Target, bacterial aldoketomutase: MKYLHAMIRTNKIDDTLFFYCELMGLKLLRKKDSEAGRFSLYFLATHDGAPEIEVTHNWDEKEYSNGDNFGHFAFSVDNIYEQCEKFMQAGVDILRPPRDGYMAFVKDPNNISIELLQDGERLEPIEPWISMKSIGTW

Starting nanobody, numbered sequentially along the chain: QVQLQESGGGLVQAGGSLRLSCAGSGRTSDIDRMAWFRQAPGKEREFVSSIFWELGVTVYRDSVKGRFTIARDNAANAVYLQMNSLKPEDTAVYYCAADLRNSYGYYWGQGTQVTVSS

Predicted complex (target, then binder):
Amino acid sequence: MKYLHAMIRTNKIDDTLFFYCELMGLKLLRKKDSEAGRFSLYFLATHDGAPEIEVTHNWDEKEYSNGDNFGHFAFSVDNIYEQCEKFMQAGVDILRPPRDGYMAFVKDPNNISIELLQDGERLEPIEPWISMKSIGTW
Amino acid sequence: QVQLQESGGGLVQAGGSLRLSCAGSGRTSDIDRMAWFRQAPGKEREFVSSIFWELGVTVYRDSVKGRFTIARDNAANAVYLQMNSLKPEDTAVYYCAADLRNSYGYYWGQGTQVTVSS
Repeated sequence: MKYLHAMIRTNKIDDTLFFYCELMGLKLLRKKDSEAGRFSLYFLATHDGAPEIEVTHNWDEKEYSNGDNFGHFAFSVDNIYEQCEKFMQAGVDILRPPRDGYMAFVKDPNNISIELLQDGERLEPIEPWISMKSIGTW
Repeated sequence: QVQLQESGGGLVQAGGSLRLSCAGSGRTSDIDRMAWFRQAPGKEREFVSSIFWELGVTVYRDSVKGRFTIARDNAANAVYLQMNSLKPEDTAVYYCAADLRNSYGYYWGQGTQVTVSS
């Protein structure tokens, strides 16, 4: 058995691709269109052969919600301070800042929670992160 | 292993148009994505638009969507940015960038100045 992908839906495909590909560095491995089904599928991964996020873009506009059940995706990052700074510069709120040099939370454009974990040893706690307050829920 | 050269910048009045070009050379067969960034004086470099090289999928920031169009020419190893309805806020140095399949970070061009007068 191999874990292949998890799927999310979006009505904000440009924002979603910007978030995962530009800000997080995921690759767009393939795209599938269905004229009959009126949708596009975008398959994103950190690298070839990694588990994928399948982004489903229904061409007929629709609002989505996560309900109370779904949690988050988690990613290991090379430098959590640099990743969070990149998010802030792009206007992404840091919901739980990396005060410990190890873990942070943001949300994607579809209100999906994203956990960021520092690869390897946690970084030395430094400002502005130590003093940064959490906001919202994640 | 990829070198990028931008061209097509210049001075234009608000409401006008410019077409930027970026030519790639070197090991261009590994290109996964080409992008345009811009940097205004005193600001950080910001993403404008990208195109996934093989799939042709485009991404735009909201501030340029509908006004800018990114396009590729695979035979010329080139990417273009057609900029219409230019505003003074679009004034910046525009950088071409290439992301390769198996490397971290972008390869950057030298930049081309775009100035939009009011």

All structures and binding effects described here are predicted by computation, and none has been measured.

## Variant 1: Y106→F

The starting nanobody is the first template. Its Y106, in CDR3, rests against the target's helix residue E22 and hydrogen bonds to it. With Y106→F, which removes only the hydroxyl, predicted affinity is lower. F106 has no stable contact with the target, and nanobody R61 leaves target F18. Nanobody S50 picks up a hydrogen bond to E22, apparently without making up the loss. The hydroxyl probably holds the ring against the glutamate, and the template keeps Y106.

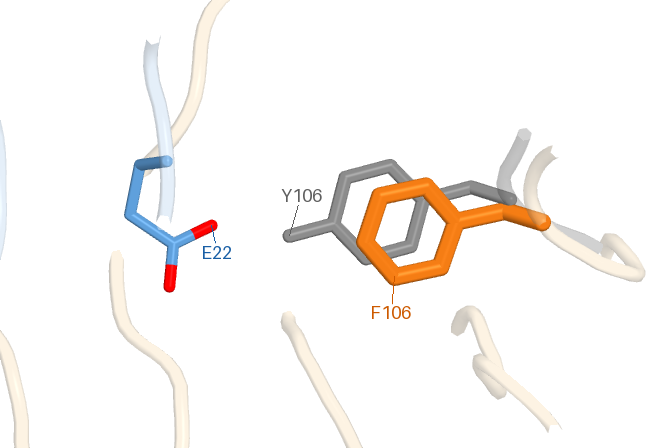
Y106→F beside target E22, with the old side chain in gray, the new one in orange and the target in blue. Throughout, dashed lines are the polar contacts of just the one model drawn; some don't hold up in repeat predictions, and the text doesn't count them.

## Variant 2: Y104→H

Y104, also in CDR3, only grazes target D78. Y104→H gives a better predicted binder, which becomes the template. The smaller histidine makes no lasting contact with the target, so the contacts do not explain the gain.

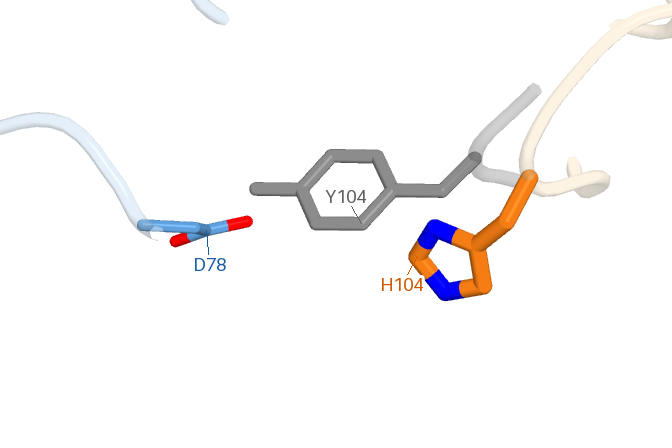
Y104→H with target D78.

## Variant 3: R33→V

R33 in CDR1 forms a salt bridge with target E22. After R33→V, the nanobody is expected to be a much weaker binder. No reliable binding pose emerges. Valine is short and nonpolar, so it likely cannot reach or satisfy the polar groups available to arginine. R33 stays.

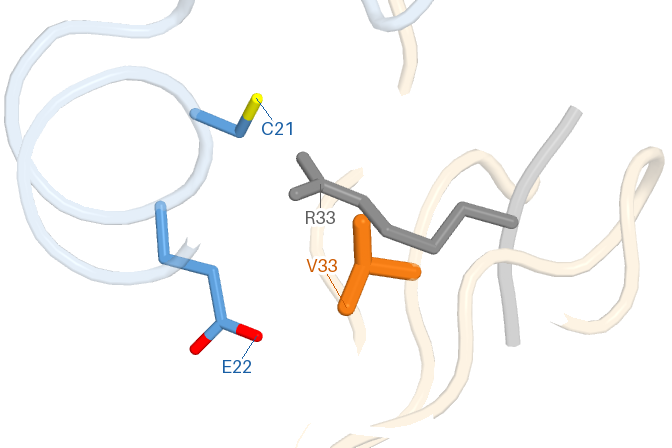
R33→V near target C21 and E22.

## Variant 4: F52→S

F52 in CDR2 lies across the target's C21, on a helix, and L28, on a strand. The F52→S variant ranks far worse and is set aside. The model cannot place it on the target with confidence. A small, polar serine presumably leaves this hydrophobic patch uncovered.

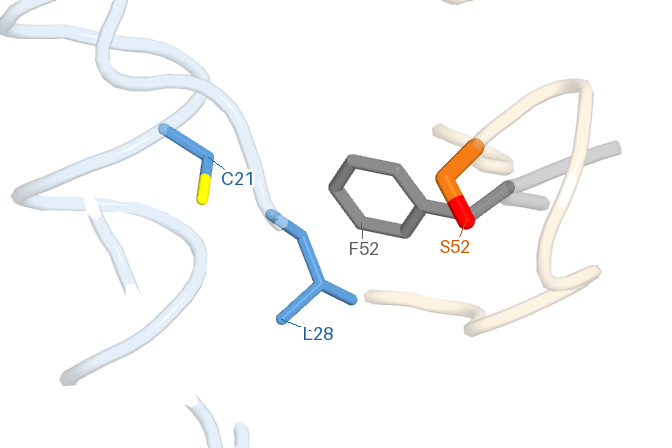
F52→S with target C21 and L28.

## Variant 5: V57→I

V57 in CDR2 nestles against L28 and Y42 on the target's strands. V57→I adds a single carbon, and predicted affinity decreases. I57 keeps Y42 but loses L28, and nanobody V59 comes away from target L17. Nanobody D32 and the backbone of L100 make new contacts with target K27. The larger side chain may nudge CDR2 out of a snug fit, so valine is retained.

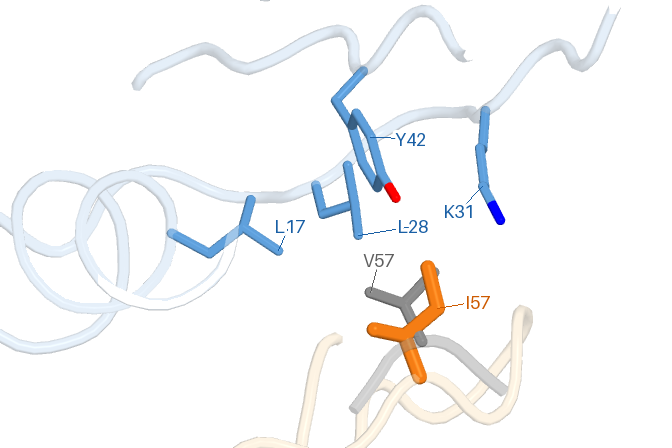
V57→I among target L17, L28, K31 and Y42.

## Variant 6: F52→A

F52→A trims the ring that covers target C21 and L28 to a methyl group. The result is a far poorer predicted binder, with no dependable pose. Since alanine is nonpolar, serine's polarity is unlikely to be the whole problem in variant 4, and the missing bulk probably matters. The template is unchanged.

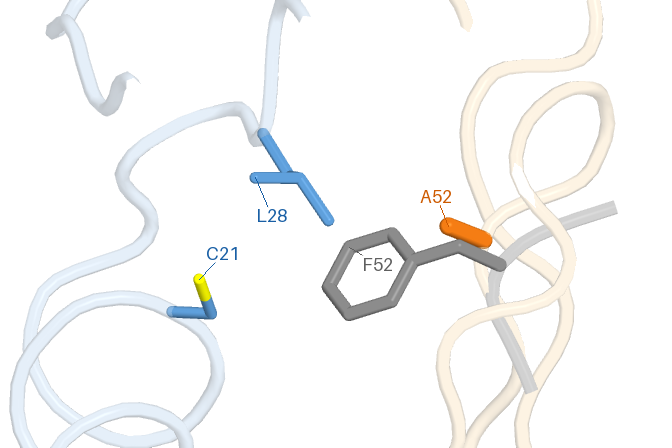
F52→A with target C21 and L28.

## Variant 7: F52→L and Y106→F

This variant pairs F52→L, at the contact with target C21 and L28, with Y106→F, at the hydrogen bond to target E22. Predicted affinity is much lower, and neither mutation is kept. The complex cannot be modelled confidently. Y106→F was less costly by itself on the first template, which casts suspicion on the leucine, although this pair cannot separate the effects.

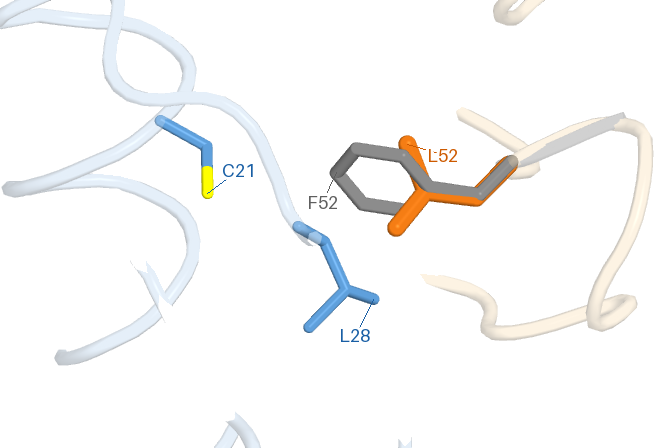
F52→L with target C21 and L28, the variant laid onto the earlier design's pose.

## Variant 8: F52→H and L55→A

F52 touches target C21 and L28, while its CDR2 neighbor L55 touches L28 and R30. With F52→H and L55→A together, the variant ranks worse and is dropped. H52 keeps the phenylalanine's partners, suggesting that a flat ring can preserve the pose. A55 gives up L28 and R30 for target K31, which V57 now also meets. Nanobody D32 and L100 reach target K27, while R61 loses target F18. The more polar ring, reduced coverage of L28, or both could be responsible.

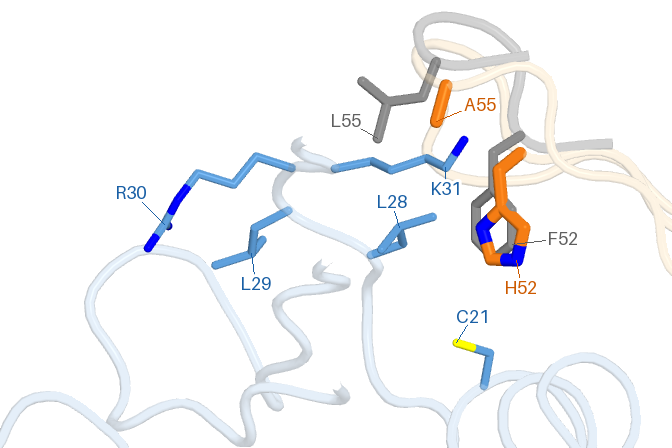
F52→H and L55→A with target C21, L28, L29, R30 and K31.

## Variant 9: W53→L and S103→G

Neither W53 in CDR2 nor S103 in CDR3 has a persistent contact with the target. When W53→L and S103→G are combined, predicted affinity increases, and both enter the template. The new residues also lack steady contacts. Glycine might let CDR3 settle more comfortably, but the contacts offer no explanation, and neither mutation can be credited alone.

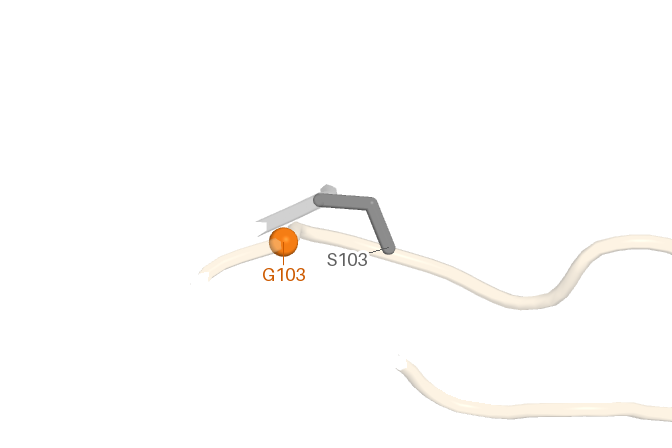
S103→G, with no target residue close enough to be drawn.

## Variant 10: F52→H and L55→I

Here F52→H accompanies L55→I, changing the residues that cover target C21, L28 and R30. This nanobody is expected to be a much weaker binder, and the template stands. Both new residues keep the old partners. Nanobody R33 gains contact with target C21, and the G103 backbone bonds to target K27, but V59 and Y60 lose target D14 and R61 loses target F18. Histidine's polarity or isoleucine's branching near the backbone may shift the nanobody enough to loosen its hold on the helix.

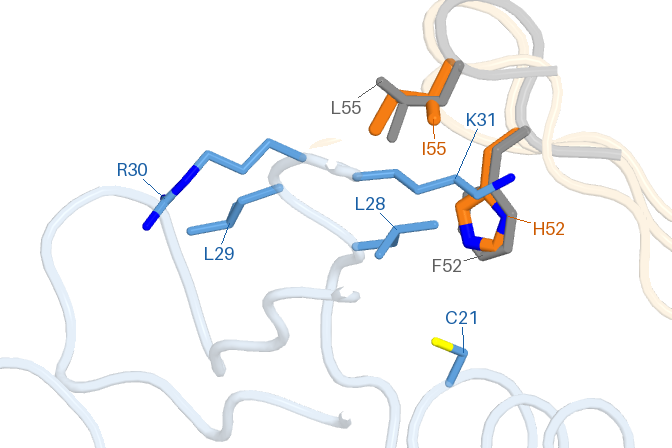
F52→H and L55→I with target C21, L28, L29, R30 and K31.

## Variant 11: F52→L

F52→L now appears alone, replacing the ring over target C21 and L28 with a branched aliphatic group. It ranks far worse, and F52 remains. There is again no trustworthy pose, so the leucine could by itself account for variant 7. Hydrophobicity seems insufficient here without the breadth and flatness of a ring.

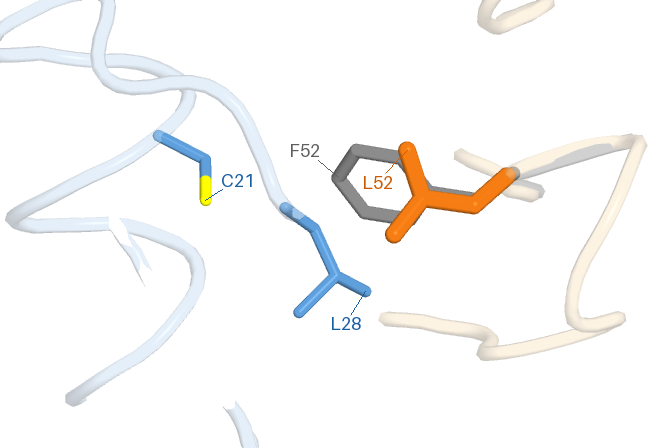
F52→L with target C21 and L28, the variant laid onto the earlier design's pose.

## Variant 12: V57→P

V57→P puts a proline where valine meets target L28 and Y42. Predicted affinity decreases sharply, so the mutation is not carried forward. P57 keeps both partners and adds K31. Elsewhere, nanobody R33 gains target C21 and R101 gains target L29, but the backbone hydrogen bonds from Y60 to target D14 and from R101 to target K27 disappear, as does the contact between R61 and target F18. Proline restricts the backbone and lacks an amide hydrogen, which may distort CDR2. As with isoleucine, the disturbance spreads beyond position 57.

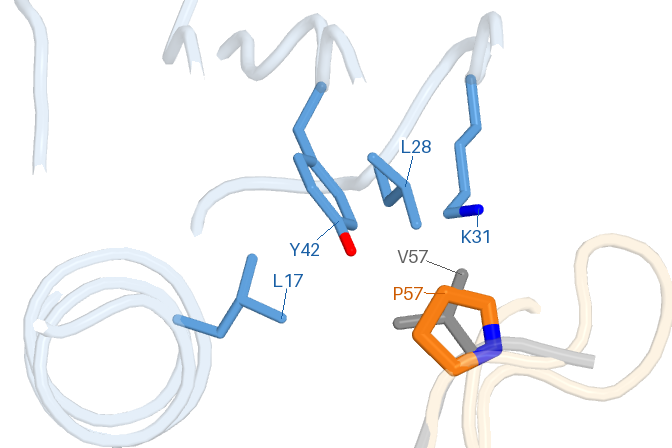
V57→P among target L17, L28, K31 and Y42.

## Variant 13: F52→G

F52→G removes the whole side chain that rests on target C21 and L28. The variant is a much poorer predicted binder and is discarded. The nanobody adopts a different pose, with G52 making no steady contact. This supports the idea that the ring anchors the original orientation.

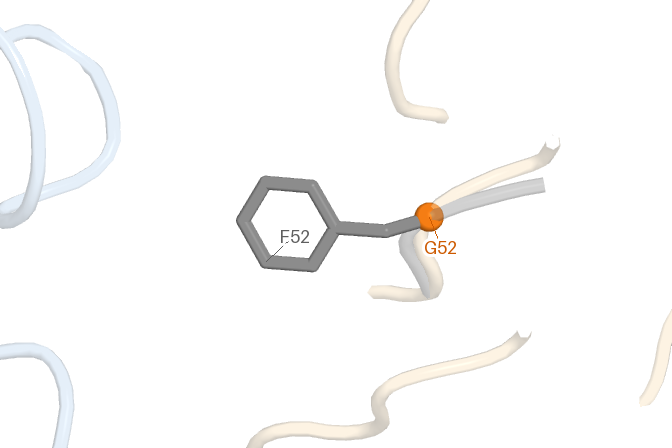
F52→G, with the old binder laid onto the new pose and no target residue close enough to be drawn.

## Variant 14: D99→M

D99 in CDR3 forms a salt bridge with target K27 in the starting design, but has no stable contact in the current template. With D99→M, predicted affinity is higher, and this variant becomes the template. M99 only brushes K27, while the G103 backbone gains a hydrogen bond to that lysine. Nanobody R33 trades its salt bridge with target E22 for a hydrogen bond to the backbone of target L26, ending up near the like-charged K27. Nanobody F37 also loses E22. Removing a carboxylate with no steady target partner may ease burial of this region and let its neighbors rearrange.

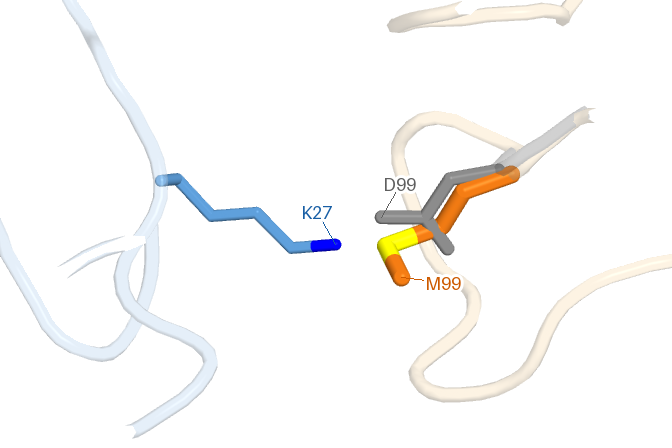
D99→M beside target K27.

## Variant 15: R101→Y

R101 in CDR3 forms a salt bridge with the target's loop residue D48, and its backbone hydrogen bonds to target K27. R101→Y ranks about the same, so the template keeps arginine. Y101 preserves the backbone bond, lies against K27 and D48, and hydrogen bonds to D48. G103 loses its bond to K27, and R33 moves away from that lysine's charge. The gains and losses plausibly cancel, suggesting that D48 accepts a neutral donor as well as a charged one.

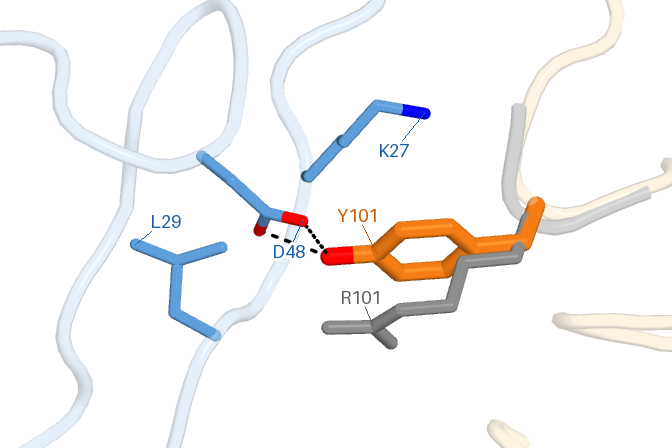
R101→Y with target K27, L29 and D48.

## The resulting design

The best design overall is variant 14, which carries W53→L, D99→M, S103→G and Y104→H. It ranks far better than the starting nanobody, and its interface is predicted with confidence.

Final sequence: QVQLQESGGGLVQAGGSLRLSCAGSGRTSDIDRMAWFRQAPGKEREFVSSIFLELGVTVYRDSVKGRFTIARDNAANAVYLQMNSLKPEDTAVYYCAAMLRNGHGYYWGQGTQVTVSS

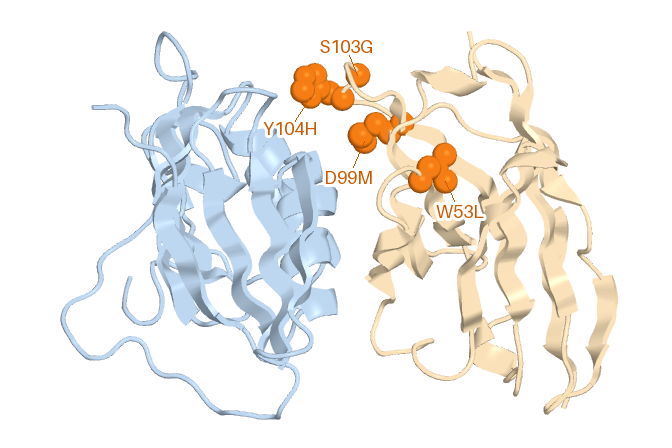
The whole final complex, with the target in pale blue, the nanobody in pale orange and the side chains that differ from the start as orange spheres.

## What the target favors

The predictions favor a closely fitted hydrophobic CDR2 around target L28. Position 52 needs a ring over target C21 and L28, with phenylalanine the best of those tried. Histidine holds the pose but appears only in pairs that rank worse. Valine at 57 suits target L28 and Y42, and leucine at 55 covers L28 and R30, though L55 is never changed alone.

Around this core, the predictions favor long or hydrogen-bonding side chains. R33 reaches the target backbone at C21 and L26, and its salt bridge to E22 appears dispensable. Y106 offers its hydroxyl to target E22. Position 101 can meet target D48 with arginine or tyrosine, while the CDR3 backbone bonds to target K27.

The framework covers the target's helix, with F47, V59 and R61 on F18, and Y60 and K65 at D14. These positions are untested, as is D62, which sits near the like-charged target D15. Several poorer predicted binders lose the contact between R61 and F18, so it is worth watching.

The predictions argue against small or aliphatic residues at 52, isoleucine or proline at 57, valine at 33 and phenylalanine at 106. Every predicted gain comes from changing CDR residues with little or no direct target contact in their template, so the favored approach is to preserve the anchors and vary their surroundings.